A nanobody against a Chloroflexota aldolase

The surface covered by this nanobody was made of helices and adjoining loops, with small and aliphatic side chains lying among charged ones. It belonged to the bifunctional 4-hydroxy-2-oxoglutarate aldolase/2-dehydro-3-deoxy-phosphogluconate aldolase of a Chloroflexota bacterium. Every structure and outcome described here came from computation, and none from an assay.

Target sequence: MTEEIAAERLVAIVRTRDPELAVPLAEAIVNGGISSIEVALTTPKALETIAELVSRFAHRVLVGAGTVRNASDAGSAIAAGARFLVSPDFDESVLDSARSAQIPYVPGALTPSEVGRILAAGIVLIKIFPAVRLGPGYLHDLLGPFPQLRPIPTGGIDFLNAADFLKAGAVALGVGSALTNGTGRSGLAGVTARTKRLKRLLAKVDGR

Starting nanobody: EVQLVESGGGLVQAGGSLRLSCVASGITVERSTLAWYRQPPGNERDWVATIKGPYIAYADSVKGRFTVSRDNAKNTLYLQMNSLEPEDTATYYCWDLDTDIWGQGTLVTVSS

Modelled complex:
Amino acid sequence: MTEEIAAERLVAIVRTRDPELAVPLAEAIVNGGISSIEVALTTPKALETIAELVSRFAHRVLVGAGTVRNASDAGSAIAAGARFLVSPDFDESVLDSARSAQIPYVPGALTPSEVGRILAAGIVLIKIFPAVRLGPGYLHDLLGPFPQLRPIPTGGIDFLNAADFLKAGAVALGVGSALTNGTGRSGLAGVTARTKRLKRLLAKVDGR
Amino acid sequence: EVQLVESGGGLVQAGGSLRLSCVASGITVERSTLAWYRQPPGNERDWVATIKGPYIAYADSVKGRFTVSRDNAKNTLYLQMNSLEPEDTATYYCWDLDTDIWGQGTLVTVSS
């Protein structure tokens, strides 16, 4: 599953305050060509959203949980059918839960000490969050002392900076608000269109 | 071949209880991710509960009233439904996430 996350090059993050939008937003993103979806547990009815997406898409879409910060969150997300767990930080009880359930854990870090601690735990696929605050040059510099790091920059990734983060060494990008922000039910076609646009942008980076 | 067979549905008065069973073959309930879903008349299928190893999660609408359990020796998943409300009226389905196999469903009708 960690290979599938990296191969997708995109993990779309669904976070909304409207409990009725989470599934429609995820469907719009899938229709746009992204098949790795992280449902933020701060979303109302997040567990129901995960369970609905898993039953609706089965193995076509890799559905995970984000903002998994403790063992209780991890247990609930695993039970709802999450295939991977993502956090803004690193928590060993979440790691233990993910290993027991035999699913990937993608913890978050920003600093060399945090990255080093996570690498020492045997995890190389790491969310670098909030990535935009320090920029793609920072990401590139982290790879010097940590060549085994497989970073997923997250936080502020959009159409203007996505290519720069890939060129800096990102294996995948975590993208949320650039796809979904400000969208109500009438704007779901726009989410699909923005998703397609982002996919085309990233294809040009690989081909160029 | 994976098969899931639900039973135990029926008519019950509001406030009553029922226990649903899902007998599995072709998989082991101990090692499977199994779920209960329900489809109210004229509506889409809604998630009820899931069990994977020691992990159990419930939809908010049933939390505290419904309990998932399993009997590994009988290879059977259970849903104990207490304090039933008319809104719980639905066809209840057992689902195996790993194989994407559904049971045939069992109807639960809660009358006021």

Residues are numbered sequentially along each chain, not by an antibody scheme. Initially, the binder's CDR2 lay against target G75, I78, A79 and A101, and its CDR3 against target V54, A58 and H59. Framework residues also took part, with binder W47 resting on target L47, E48, A51 and A80. Each candidate was made from, and compared with, the current lead.

1. L97Q was evaluated for its effect on binding, and the prediction was favorable. In CDR3, the leucine had rested against target V54, whereas the glutamine hydrogen-bonded to the backbone of target G81. A polar amide probably suited this loop backbone better than a hydrocarbon did. The candidate became the current lead.

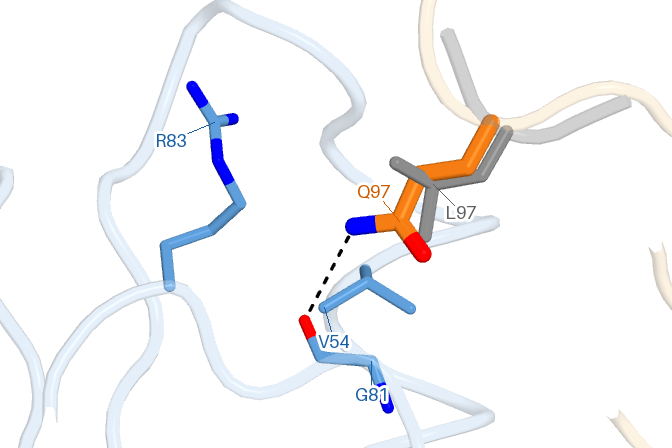
L97Q near target V54, G81 and R83, with the old side chain gray, the new one orange and target residues blue. These views use one predicted model apiece and draw its polar contacts as dashes; the discussion ignores those that don't recur across predictions.

2. The K52R+W95Y variant was predicted to bind far worse. In CDR2, arginine kept the lysine's hydrogen bond to the target A101 backbone, but leaned on I78 instead of A101. In CDR3, tyrosine touched only target S55, where tryptophan had also covered V54. The smaller ring may have been costly, although neither mutation was tested alone.

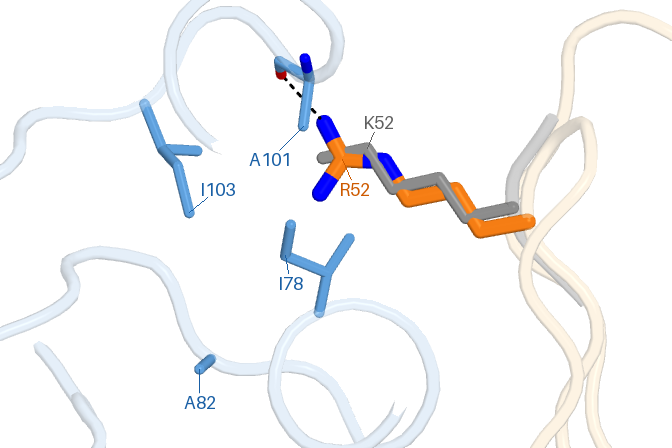
K52R with target I78, A82, A101 and I103.

3. Modelled binding after Y55V+A57Y moved sharply downward. Binder Y55 had lain across target G75, I78 and A79, and binder A57 against A79. The variant could not be placed reliably, so its contacts were unknown. Removing one ring could have uncovered the patch, and adding the other could have crowded it.

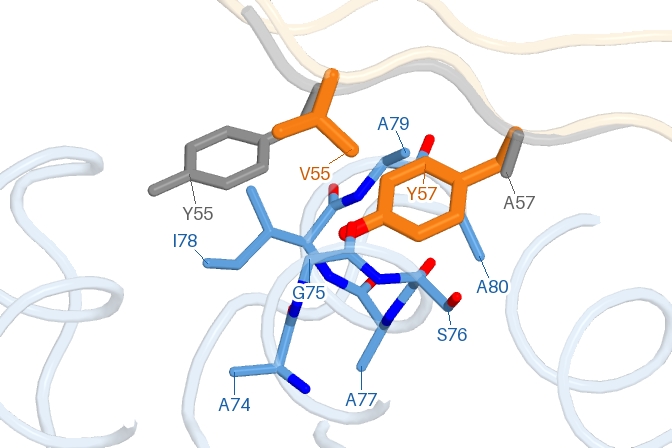
Y55V+A57Y laid onto the earlier design's pose, near target G75, S76, I78 and A79.

4. Y55L seemed to diminish predicted affinity greatly. Again no dependable complex emerged. Since leucine is hydrophobic but branched, this single mutation suggested that target G75, I78 and A79 needed the broad, flat face of a ring.

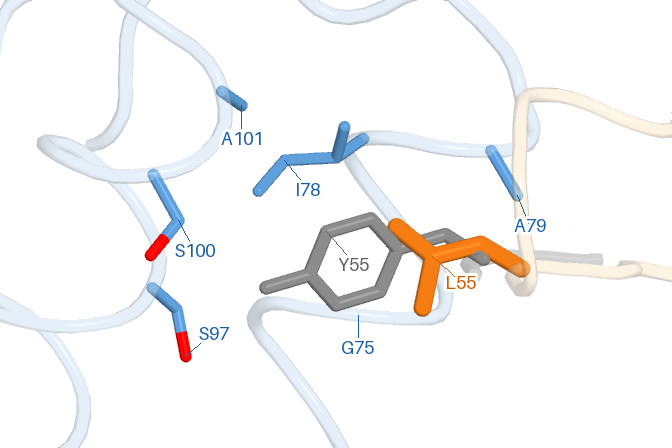
Y55L with target G75, I78, A79 and A101.

5. For Y55E+Q97L, the computed verdict on binding was strongly unfavorable. The pair put a charge where the ring had met a largely nonpolar patch, and removed the amide that had bonded to target G81. The binder's position was too uncertain to yield contacts, but both changes plausibly hurt.

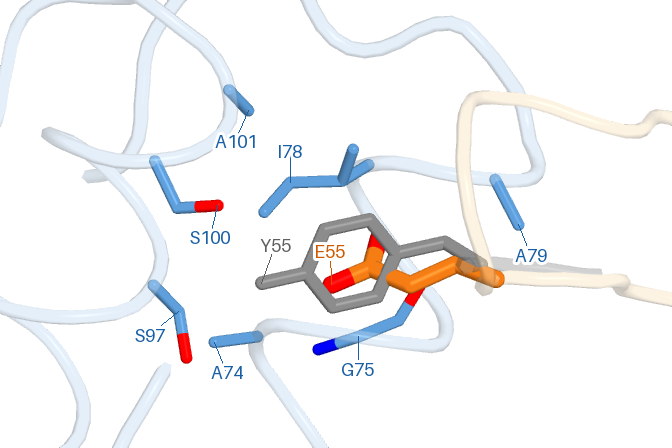
Y55E in the variant laid onto the earlier design's pose, near target G75, I78 and A79.

6. The Y55F+A59P variant was predicted to bind better. Phenylalanine retained the contacts with target G75, I78 and A79 and added S97 and A101. At CDR2 position 59, proline sat against target E48, which alanine had only grazed, although binder D60 lost its backbone hydrogen bond to E48. Closer packing at either site could explain the gain, and both mutations entered the current lead.

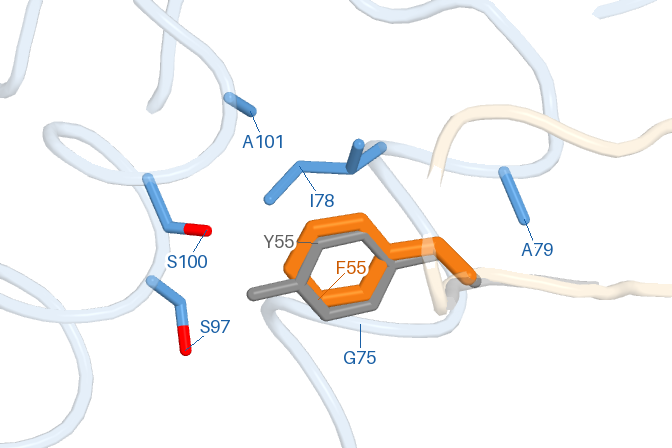
Y55F with target G75, I78, A79, S97 and A101.

7. With W95H+Q97F, expected binding fell steeply. Histidine made no lasting contact where tryptophan had covered target V54 and S55. Phenylalanine touched target V54, A80 and G81, but could not supply the glutamine's hydrogen bond. The new packing apparently failed to offset these losses.

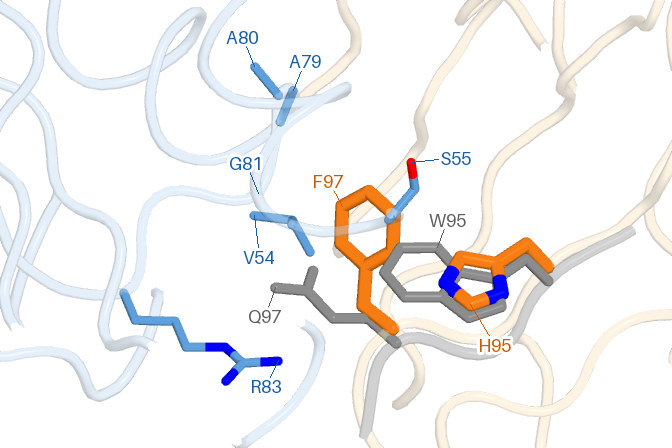
W95H+Q97F with target V54, S55, A80 and G81.

8. I56F+D100E appeared to weaken predicted affinity. Either side chain at CDR2 position 56 only brushed target A79. In CDR3, the longer glutamate kept the aspartate's contact with target A58 and reached H59, hydrogen-bonding to its backbone and side chain. These added contacts did not explain the decline.

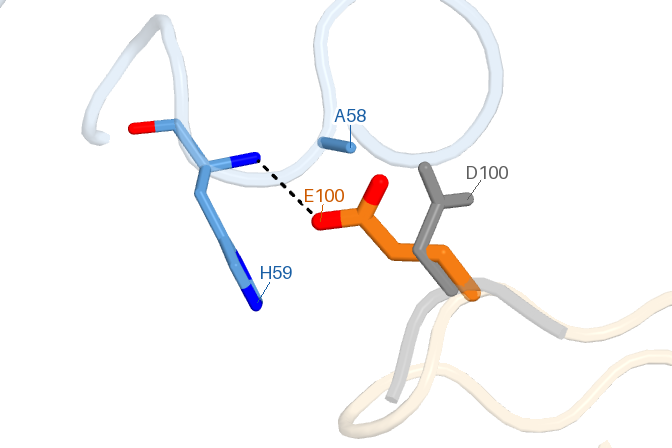
D100E with target A58 and H59.

9. P59D was assessed next, and its predicted effect on binding was highly unfavorable. Proline had fitted against target E48, whereas aspartate brought a negative charge close to that glutamate. Repulsion and lost packing were the likely causes.

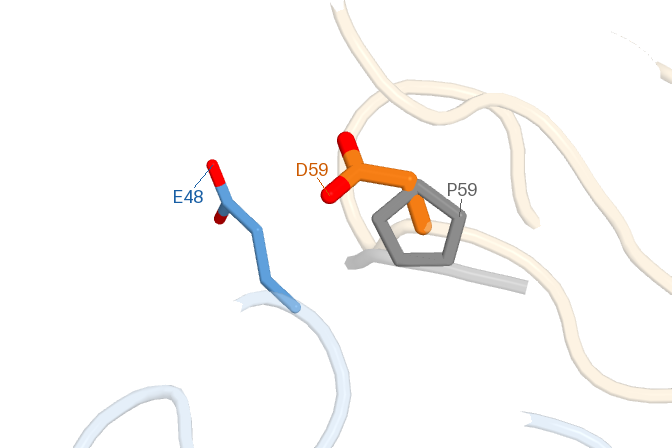
P59D beside target E48.

10. The P59A+Q97V variant was expected to bind much worse. Alanine still met target E48, but valine lost the bond to target G81 and scarcely reached V54. Binder D60 regained its bond to E48, while binder T50 and K52 lost theirs to the target A79 and A101 backbones. The pair thus seemed to loosen the interface well beyond the mutated sites.

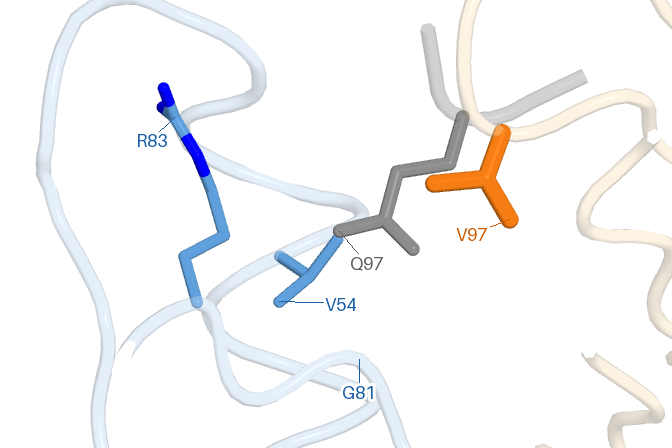
Q97V with target V54, G81 and R83.

11. After Q97F alone, modelled binding moved downward. The ring touched target V54, H59 and R83, and the residue's backbone bonded to H59, but the bond to target G81 disappeared. That bond seemed worth more than the added contacts. The steeper fall in candidate 7 implied that W95H had carried a cost of its own.

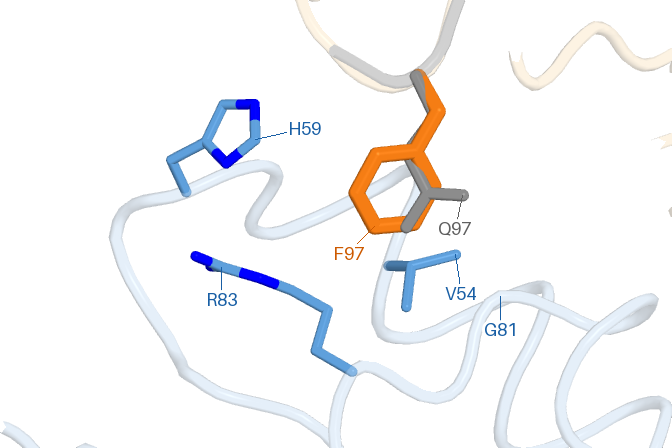
Q97F with target V54, H59, G81 and R83.

12. D98G seemed to leave predicted affinity intact. This CDR3 aspartate had bonded to target H59 through its own backbone, whereas glycine made only a glancing contact. Neither the carboxylate nor that bond appeared essential, and the current lead retained D98.

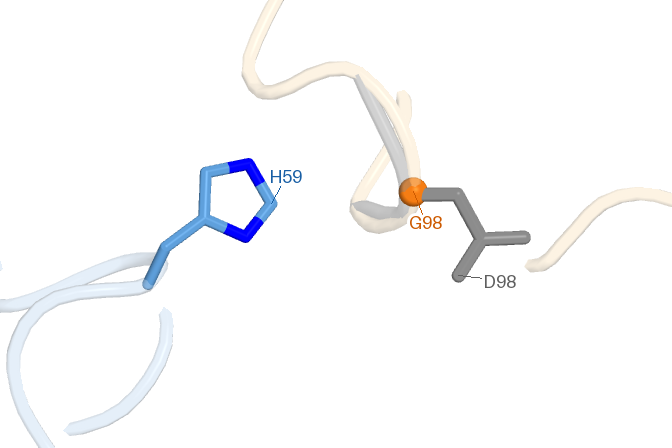
D98G beside target H59.

13. For W95F+D100L, the binding prediction was strongly unfavorable. Phenylalanine kept target S55 but lost V54, while leucine met target A58 as aspartate had. Binder Q97 exchanged its bond to target G81 for contact with V54, and binder K52 let go of target A101. A smaller ring at 95 had again accompanied a large loss, though D100L may have contributed.

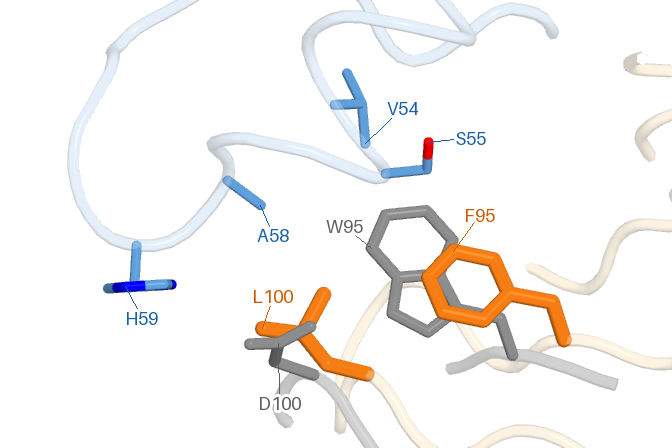
W95F+D100L with target V54, S55, A58 and H59.

14. The F55N variant was predicted to bind far worse. Asparagine still touched target G75, I78 and A79, but no longer reached S97 or A101. Tyrosine had served with the same three contacts, so the likelier problem was a small polar amide standing in for an aromatic face.

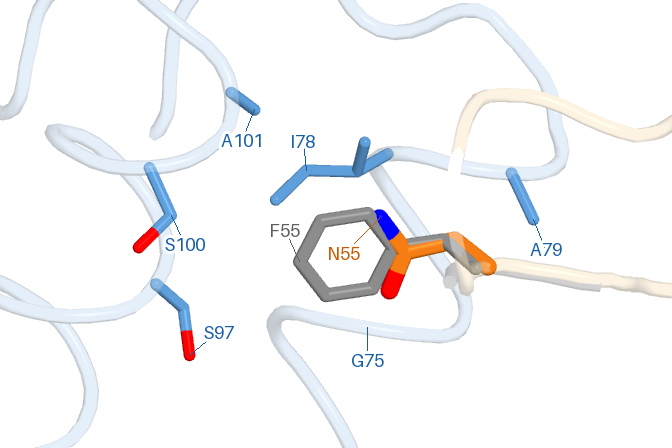
F55N with target G75, I78, A79, S97 and A101.

15. Following P59A+Q97P, computed binding dropped sharply. Alanine stayed against target E48, but proline, which cannot donate a hydrogen bond, lost target G81 and found no stable partner. The binder shifted, and its framework Y37 lost contact with target A51 and S55. Proline may also have distorted CDR3, although its effect was not isolated.

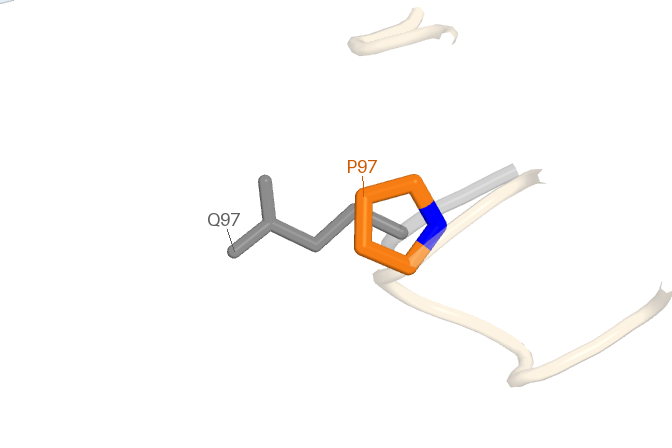
Q97P with the old binder laid onto the new pose, where no target residue was close enough to draw.

16. T50S appeared to enhance predicted affinity greatly. Like threonine, this CDR2 serine rested on target A79 and hydrogen-bonded to its backbone. Nearby, binder K52 gained contact with target I78, and binder A57 moved from target A79 to S76. Removing a methyl group may have let CDR2 settle more comfortably, although these modest changes did not fully explain so large a gain. The candidate became the current lead.

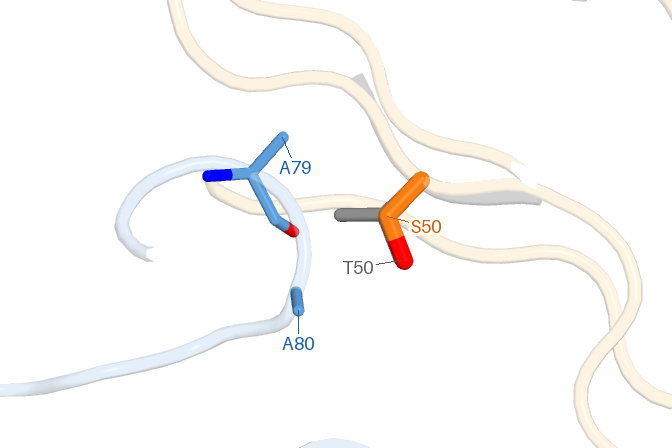
T50S with target A79 and A80.

The best design overall thus carried T50S+Y55F+A59P+L97Q. Its interface was modelled with confidence, and it was predicted to bind far better than the starting nanobody.

Final nanobody: EVQLVESGGGLVQAGGSLRLSCVASGITVERSTLAWYRQPPGNERDWVASIKGPFIAYPDSVKGRFTVSRDNAKNTLYLQMNSLEPEDTATYYCWDQDTDIWGQGTLVTVSS

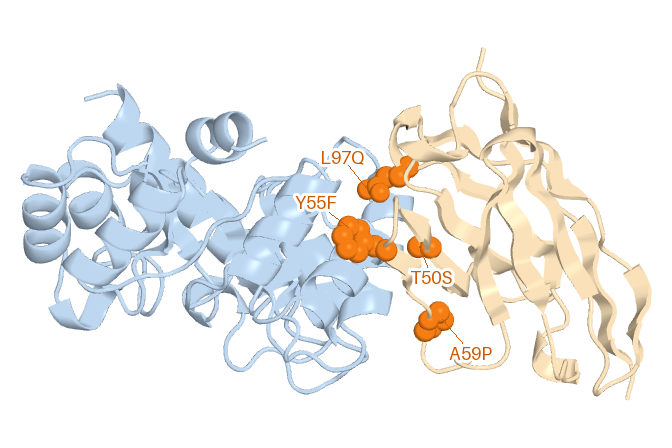
The final complex, with the target pale blue, the binder pale orange and the side chains changed from the start as orange spheres.

Against this target, the predictions favored an aromatic ring at binder position 55, over target G75, I78 and A79; every nonaromatic replacement accompanied a large loss. They favored serine at 50 and glutamine at 97, bonding to the target A79 and G81 backbones. Tryptophan at 95, covering target V54 and S55, was preferred to smaller rings, and proline at 59 suited target E48, although the evidence for both came mainly from paired mutations.

Binder K52 also reached the target A101 backbone, while position 98 tolerated glycine. Framework Y37, W47 and W102 supplied further packing, and binder E44 formed a salt bridge with target R56, but these four were never varied. The predictions argued against adding an acid beside target E48, shrinking the rings at binder 55 and 95, or trading the amide at binder 97 for a nonpolar side chain.